Designing a minibinder against a Bacillales DNA-binding protein

The target, a DNA-binding protein from Bacillales or possibly one domain of it: MSNITIHIDETFMNKLIEYKLENLLKNYERQYASVGIKDLVTLTGLSKSTLQNKIVCEPEIVEVTRRIGSRLIYLYPQVLEAYQKVINRIGV

The starting binder, a helical miniprotein of 64 residues: SEREEALEELARLFREAARASGRERSRLAREAISVYDRAAERGIADKEFFKALVKVEDILEDLQ

Modelled complex:
């Protein structure tokens, strides 16, 4: 029977988390020319209800919104800049 | 006015679709999108119309 004590300090865990997050964001950016509302929930940390009622209707977001049939998509990564402009303007 | 009448129709269709299920929900949601399209073609679709469209699109996406 083996007992192994593994010491993982907070600094190492933070660096590992940052590395994994950076890789996920890079893959996300490389794979997408546009995103949907569920992706915006992930990217902004806001609820779908908040996005639908307060954010995506703002002019900066509408300018980067496109419609394919009944589907609404948001140009990526342009929607991130648009989101920052909305937040800076209305302080949500 | 033409804008107010169209927005009221869109809002009504959305409320009815939100309470409906199955085929009726899909039918009402698509009808609401048609109201939006006509408003957009006439240049009267604004922020409130788009807010409603986002919610209607979500209804159709959830049905798939």
């Amino acid at each position: 029977m083996s007992n192994i004590t593994i010491h993982i300090d907070e600094t190492f865990m933070n660096k590992l988390i940052e590395y994994k997050l950076e890789n996920l964001l890079k893959n996300y950016e490389r794979q997408y020319a546009s995103v949907g509302i569920k992706d915006l929930v992930t990217l902004t940390g806001l609820s779908k209800s908040t996005l639908q009622n307060k954010i995506v209707c703002e002019p900066e977001i509408v300018e980067v919104t496109r419609r394919i049939g009944s589907r609404l998509i948001y140009l990526y990564p342009q929607v991130l800049e648009a989101y920052q402009k909305v937040i800076n303007r209305i302080g949500v | 006015s033409e804008r107010e009448e169209a927005l009221e129709e869109l809002a009504r269709l959305f409320r009815e679709a939100a309470r409906a299920s199955g085929r009726e929900r899909s039918r009402l949601a698509r009808e609401a999108i048609s109201v939006y399209d006509r408003a957009a073609e006439r240049g009267i679709a604004d922020k409130e119309f788009f807010k409603a469209l986002v919610k209607v699109e979500d209804i159709l996406e959830d049905l798939q």

The site on the target includes K38, K48, Q52, N53 and V62 in helices, R67, R71, L72 and Y74 in strands, and V56, C57, E58 and S70 in loops. All structures and outcomes here are computed rather than measured, and real binding may differ. Every mutation is in the binder, and each mutant is built on and compared with the current lead, initially the starting design.

Problem: K51L/L53D changes the third helix of the starting binder, which has no reliable placement on the target and so no known contacts. Does the pair do anything to predicted binding?

Solution: Yes, it weakens it in the model, and is dropped. The mutant cannot be placed reliably either, so contacts offer no explanation.

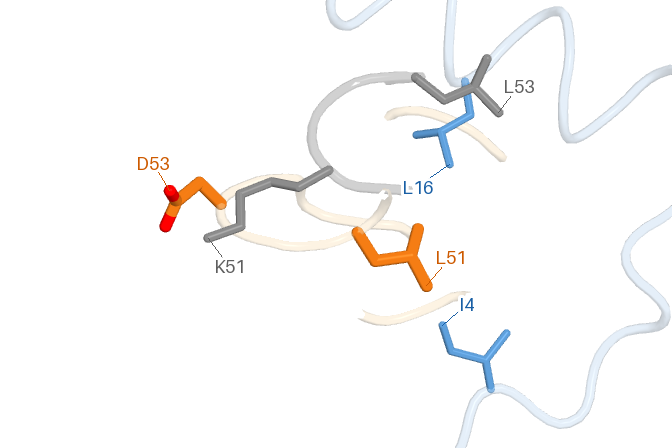
K51L/L53D near target I4 and L16, with old side chains gray, new ones orange and target residues blue. Dashes in these pictures mark polar contacts in a single prediction; the text follows the consensus of the predictions, so the two can differ.

Problem: K51I/E57D alters the same helix, again at positions with no established partners. Would this mutant be expected to lose grip?

Solution: No, its predicted grip tightens, and it becomes the current lead. A defined pose appears, with I51 against target C57. Binder D57 rests on target R71 and L72, forming a salt bridge with the arginine and a hydrogen bond to the leucine's backbone. A greasy contact and a short acidic anchor may both help, but their shares are unknown.

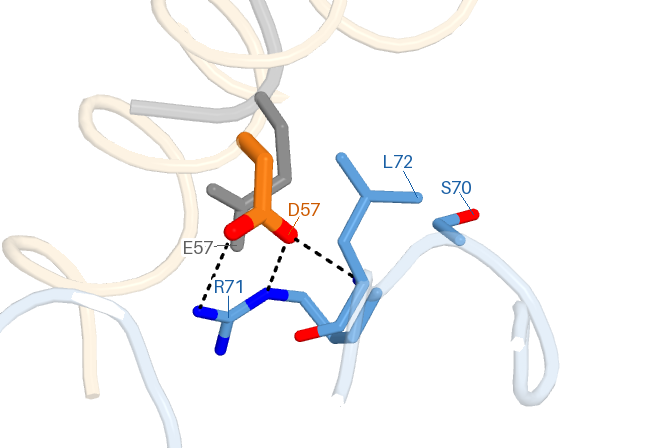
E57D with target S70, R71 and L72.

Problem: F50Y adds a hydroxyl to a third-helix ring that lies against target C57 and V62. Would modelled binding suffer?

Solution: No, it improves in the prediction, and Y50 is carried forward. Tyrosine covers the same nonpolar residues as phenylalanine, so the contacts leave the gain unexplained.

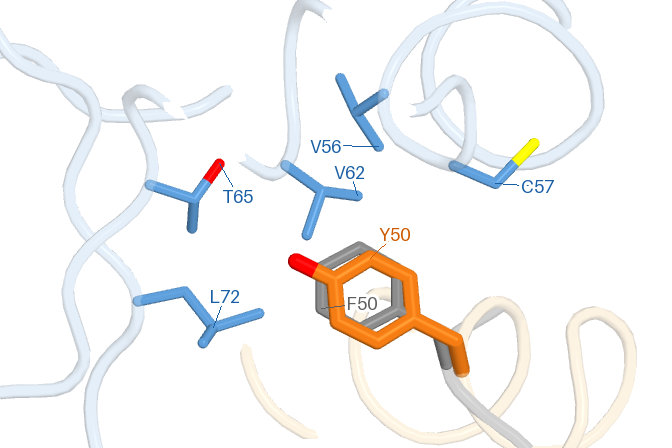
F50Y among target V56, C57, V62, T65 and L72.

Problem: In the third helix, A52 has no lasting contact with the target, while D58 leans on target K48 and forms a salt bridge. Does A52V/D58G affect computed binding?

Solution: Yes, it greatly strengthens it in the model, giving a new lead. V52 has no lasting partner either, and G58 only grazes target K48 and Q52. Binder D62 takes over the bridge to K48, while binder E61 trades a salt bridge with target R71 for a hydrogen bond to the backbone of target K38. Removing a side chain may let the helix settle closer, though neither mutation is tested alone.

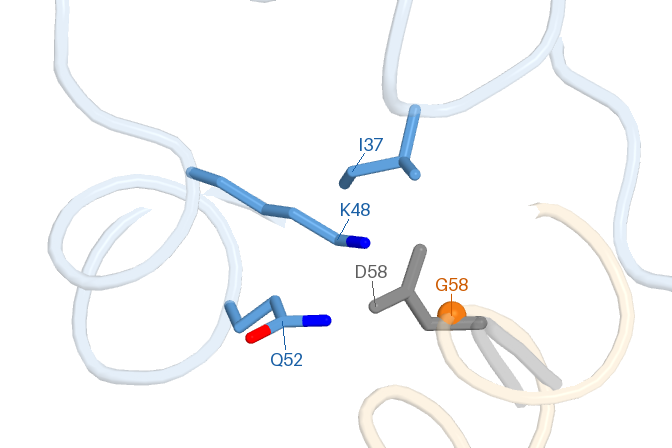
D58G with target I37, K48 and Q52.

Problem: Y50A cuts the ring resting on target C57 and V62 down to a methyl group. Would the predicted grip loosen?

Solution: Yes, it is expected to loosen sharply, so Y50 stays. Alanine makes no sustained contact, and binder K55 stops leaning on target Q52. A new salt bridge from binder E61 to target K48 does not compensate, probably because the nonpolar patch needs a large side chain to cover it.

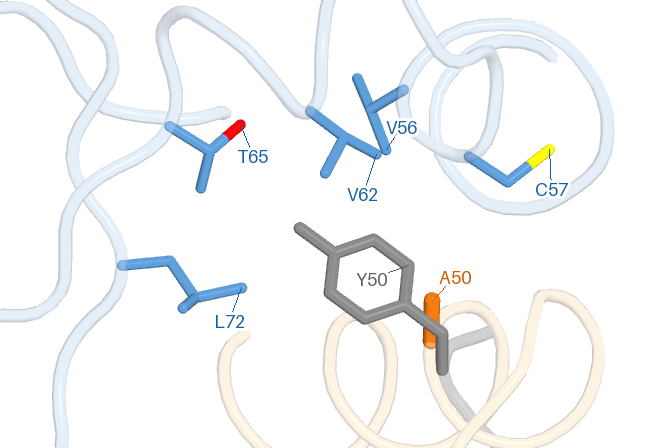
Y50A among target V56, C57, V62, T65 and L72.

Problem: V54, in the third helix, nestles against target Q52, V56 and L72. With V54H, would predicted binding suffer?

Solution: Yes, badly, and the lead keeps valine. Histidine still touches target V56 and L72, and gains a hydrogen bond to target Y74 and a backbone one with Q52. However, binder K47 loses its salt bridge to target E58, and binder L60 leaves target S70. The polar ring probably fits less well than a compact nonpolar side chain.

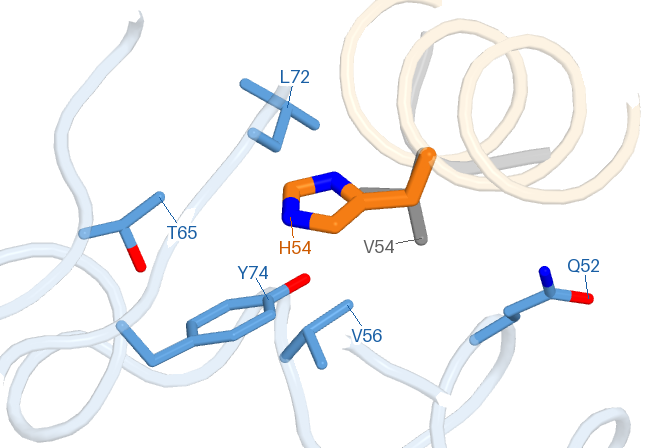
V54H among target Q52, V56, T65, L72 and Y74.

Problem: Neither F14 in the first helix nor R30 in the second touches the target consistently. Does F14Y/R30H make any difference to modelled binding?

Solution: Yes, the prediction is stronger binding, and both mutations join the lead. H30 forms a hydrogen bond with target S70, while Y14 has no regular partner. The new bond is a plausible cause, but an indirect effect of Y14 cannot be excluded.

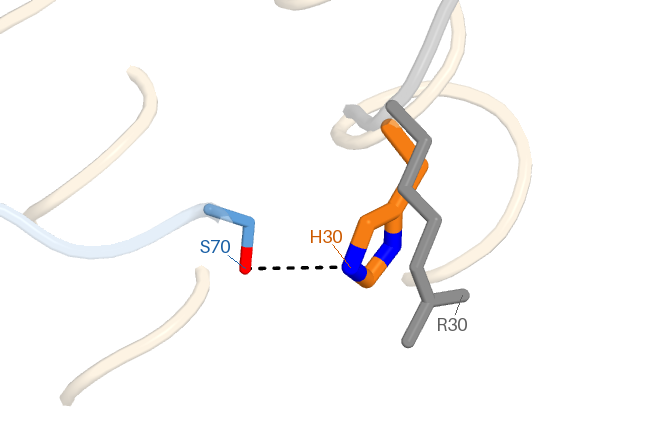
R30H beside target S70.

Problem: D37, in the second helix, forms a salt bridge with target R67. K55, in the third, lies along target Q52 and hydrogen-bonds to N53. Would D37R/K55M be expected to lose grip?

Solution: Yes, the computed grip is far looser, and the lead is unchanged. No dependable pose remains. Arginine would face another positive charge, and methionine cannot replace lysine's hydrogen bond, so either could be responsible.

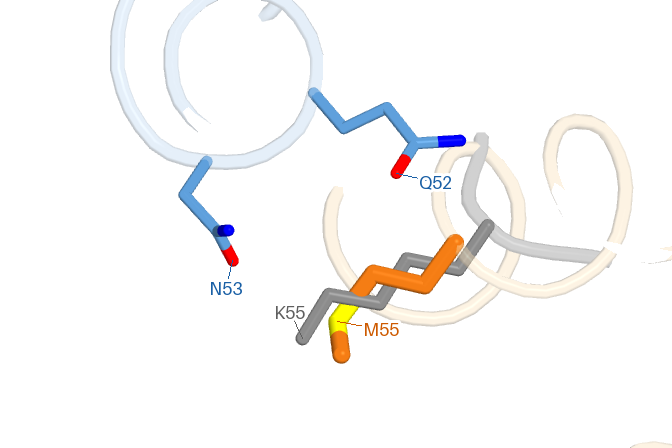
K55M with target Q52 and N53.

Problem: D37G/E61R replaces the aspartate paired with target R67 and a third-helix glutamate that touches target K38 and R71 and hydrogen-bonds to the K38 backbone. Would binding suffer in the model?

Solution: Yes, predicted binding falls steeply, and the pair is discarded. The binder's placement becomes uncertain. Glycine offers R67 no side chain, and R61 brings positive charge to an already basic patch; both are plausible causes.

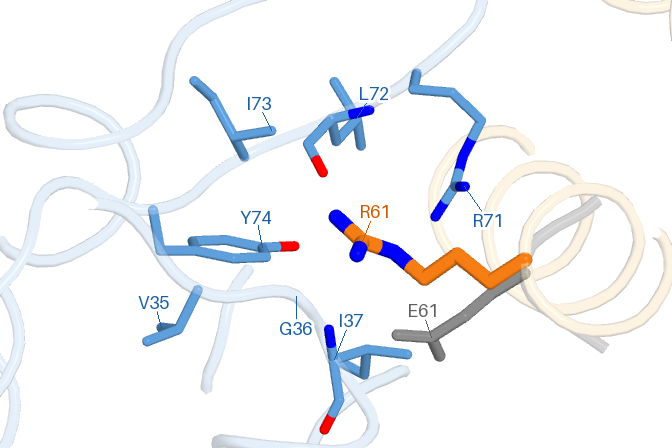
E61R near target G36, I37, R71, L72 and Y74.

Problem: V54S/D57V changes the valine against target Q52, V56 and L72, and the aspartate bonded to target R71 and the L72 backbone. Does it alter predicted binding?

Solution: Yes, it weakens it greatly in the model, and neither mutation is kept. S54 has only a backbone hydrogen bond with target Q52. V57 touches target S70, R71 and L72 but makes no polar bonds. Binder L53 leaves target L72, L60 leaves R71, and E61 loses its bond to K38. Each position seems to have given up the chemistry its partners need.

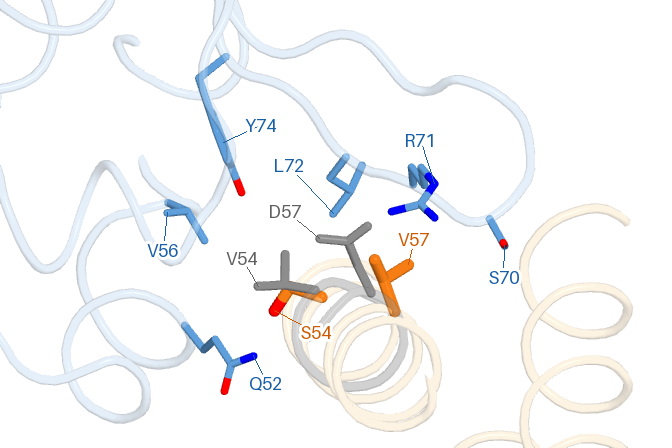
V54S/D57V with target Q52, V56, S70, R71, L72 and Y74.

Problem: I51F/V54F puts aromatic rings where isoleucine meets target C57 and valine meets target Q52, V56 and L72. Would the modelled grip loosen?

Solution: Yes, it is predicted to loosen considerably, so the lead stands. The model finds no convincing pose. Phenylalanine is nonpolar too, which suggests that size or shape is the trouble at one or both positions.

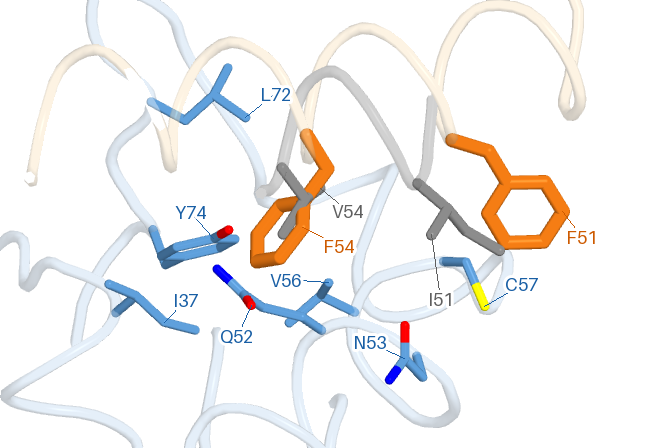
I51F/V54F among target Q52, N53, V56, C57, L72 and Y74.

Problem: I33, in the second helix, rests on target S70, and D62, in the third, pairs with target K48. With I33S/D62Q, would computed binding suffer?

Solution: Yes, it is expected to weaken, and the mutant is set aside. S33 still touches S70, but Q62 has no lasting partner. Binder L53 shifts from target L72 to R67, and binder E61 and Q64 let go of target R71. Binder I51 reaches target N53 and the G58 backbone bonds to K48, without making up the difference. The missing salt bridge may matter, though the smaller serine could also contribute.

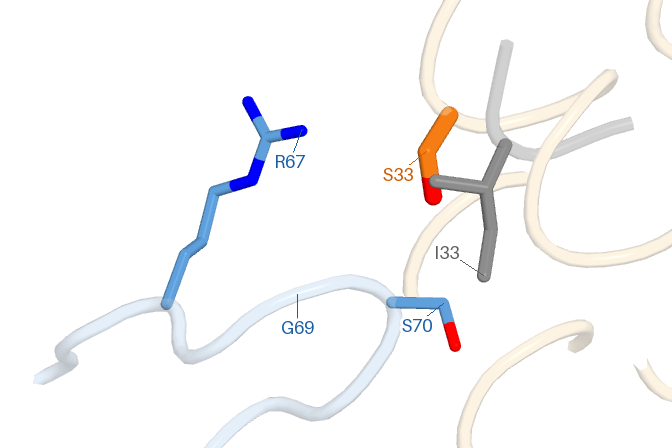
I33S with target R67, G69 and S70.

Problem: D37P places proline in the second helix, where aspartate pairs with target R67. Does it do anything to predicted binding?

Solution: Yes, it weakens it severely in the model, and D37 remains. Proline touches R67 but cannot bond with it, and may also distort the helix. Contacts shift elsewhere: binder Y50 gains a hydrogen bond to target T65, for example, while binder E61 and Q64 lose theirs to target K38 and R71.

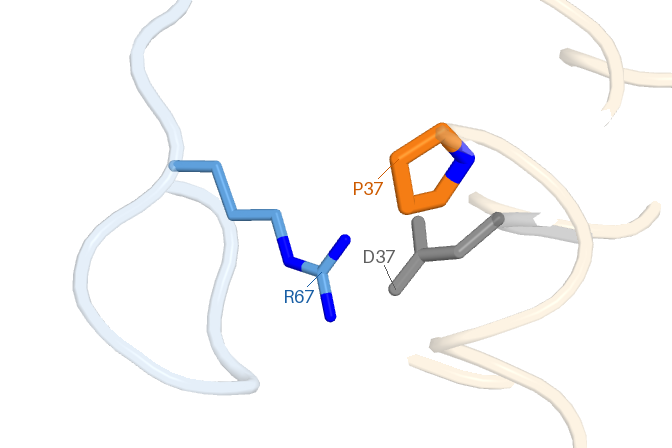
D37P beside target R67.

Problem: Y50T swaps the ring on target C57 and V62 for a short, branched side chain with a hydroxyl. Would the mutant be expected to lose grip?

Solution: Yes, its predicted grip is much looser, and tyrosine stays. No trustworthy pose survives. Taken with phenylalanine and alanine, this suggests that the ring matters more than the hydroxyl.

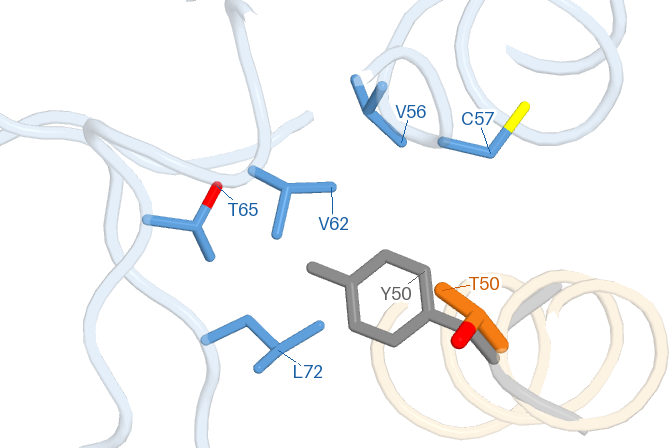
Y50T among target V56, C57, V62, T65 and L72.

Problem: D37N keeps the shape of the aspartate facing target R67 but removes its charge. Would modelled binding suffer?

Solution: No, it is predicted to hold about steady, and the lead retains D37. Asparagine replaces the salt bridge with a hydrogen bond. A side chain that accepts a bond from R67 apparently suffices, something arginine, glycine and proline do not offer.

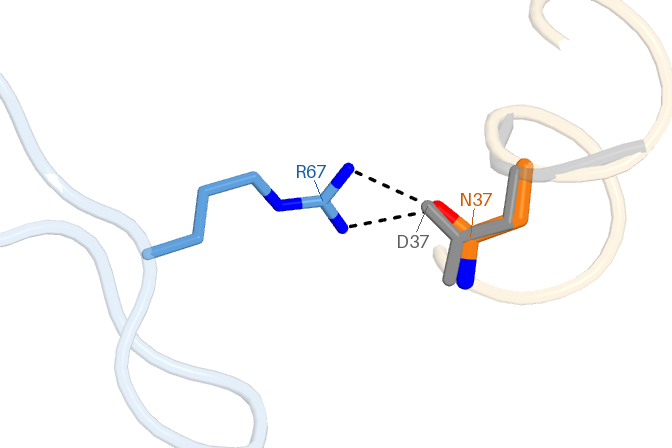
D37N beside target R67.

Problem: V54W sets a double ring where valine contacts target Q52, V56 and L72. Does it change computed binding?

Solution: Yes, the model predicts far weaker binding, and valine is retained. The pose is no longer well defined. Tryptophan is probably too bulky, consistent with a snug nonpolar space that also seems ill suited to histidine, phenylalanine and serine.

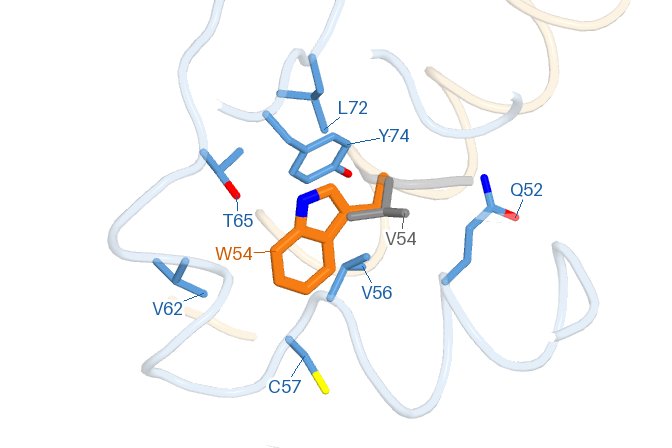
V54W among target Q52, V56, C57, L72 and Y74.

The best design overall carries F14Y/R30H/F50Y/K51I/A52V/E57D/D58G. It has a confidently modelled interface and is predicted to bind far better than the start.

Its sequence: SEREEALEELARLYREAARASGRERSRLAHEAISVYDRAAERGIADKEFYIVLVKVDGILEDLQ

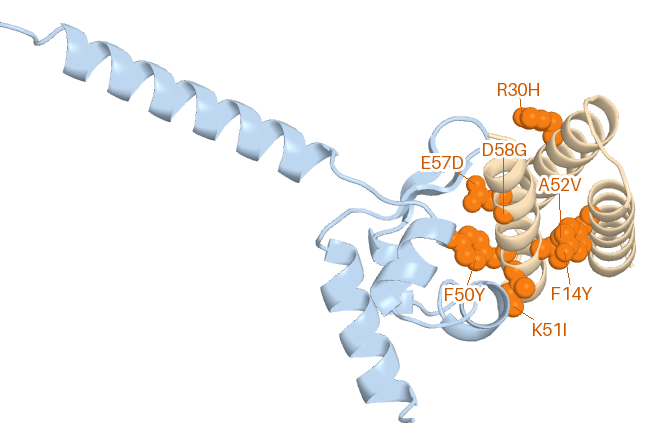
The final complex, with the target pale blue, the binder pale orange and side chains that differ from the start as orange spheres.

The predictions favor a nonpolar center on the binder's third helix: an aromatic ring at 50, preferably tyrosine, over target C57 and V62, and valine at 54 against target Q52, V56 and L72. Binder I51 and L53 extend this patch, and glycine at 58 appears compatible with a close fit.

Around it, they favor acidic partners for the target's basic residues: binder D57 for R71 and the L72 backbone, E61 for K38, and D62 for K48, although these are tested only in paired mutations. Binder position 37 takes aspartate or asparagine to engage target R67. Binder H30, K47 and K55 add polar links to target S70, E58 and N53, respectively. The predictions argue against small side chains at 50, bulky or polar ones at 54, proline at 37 and, less certainly, positive charge at 37 or 61.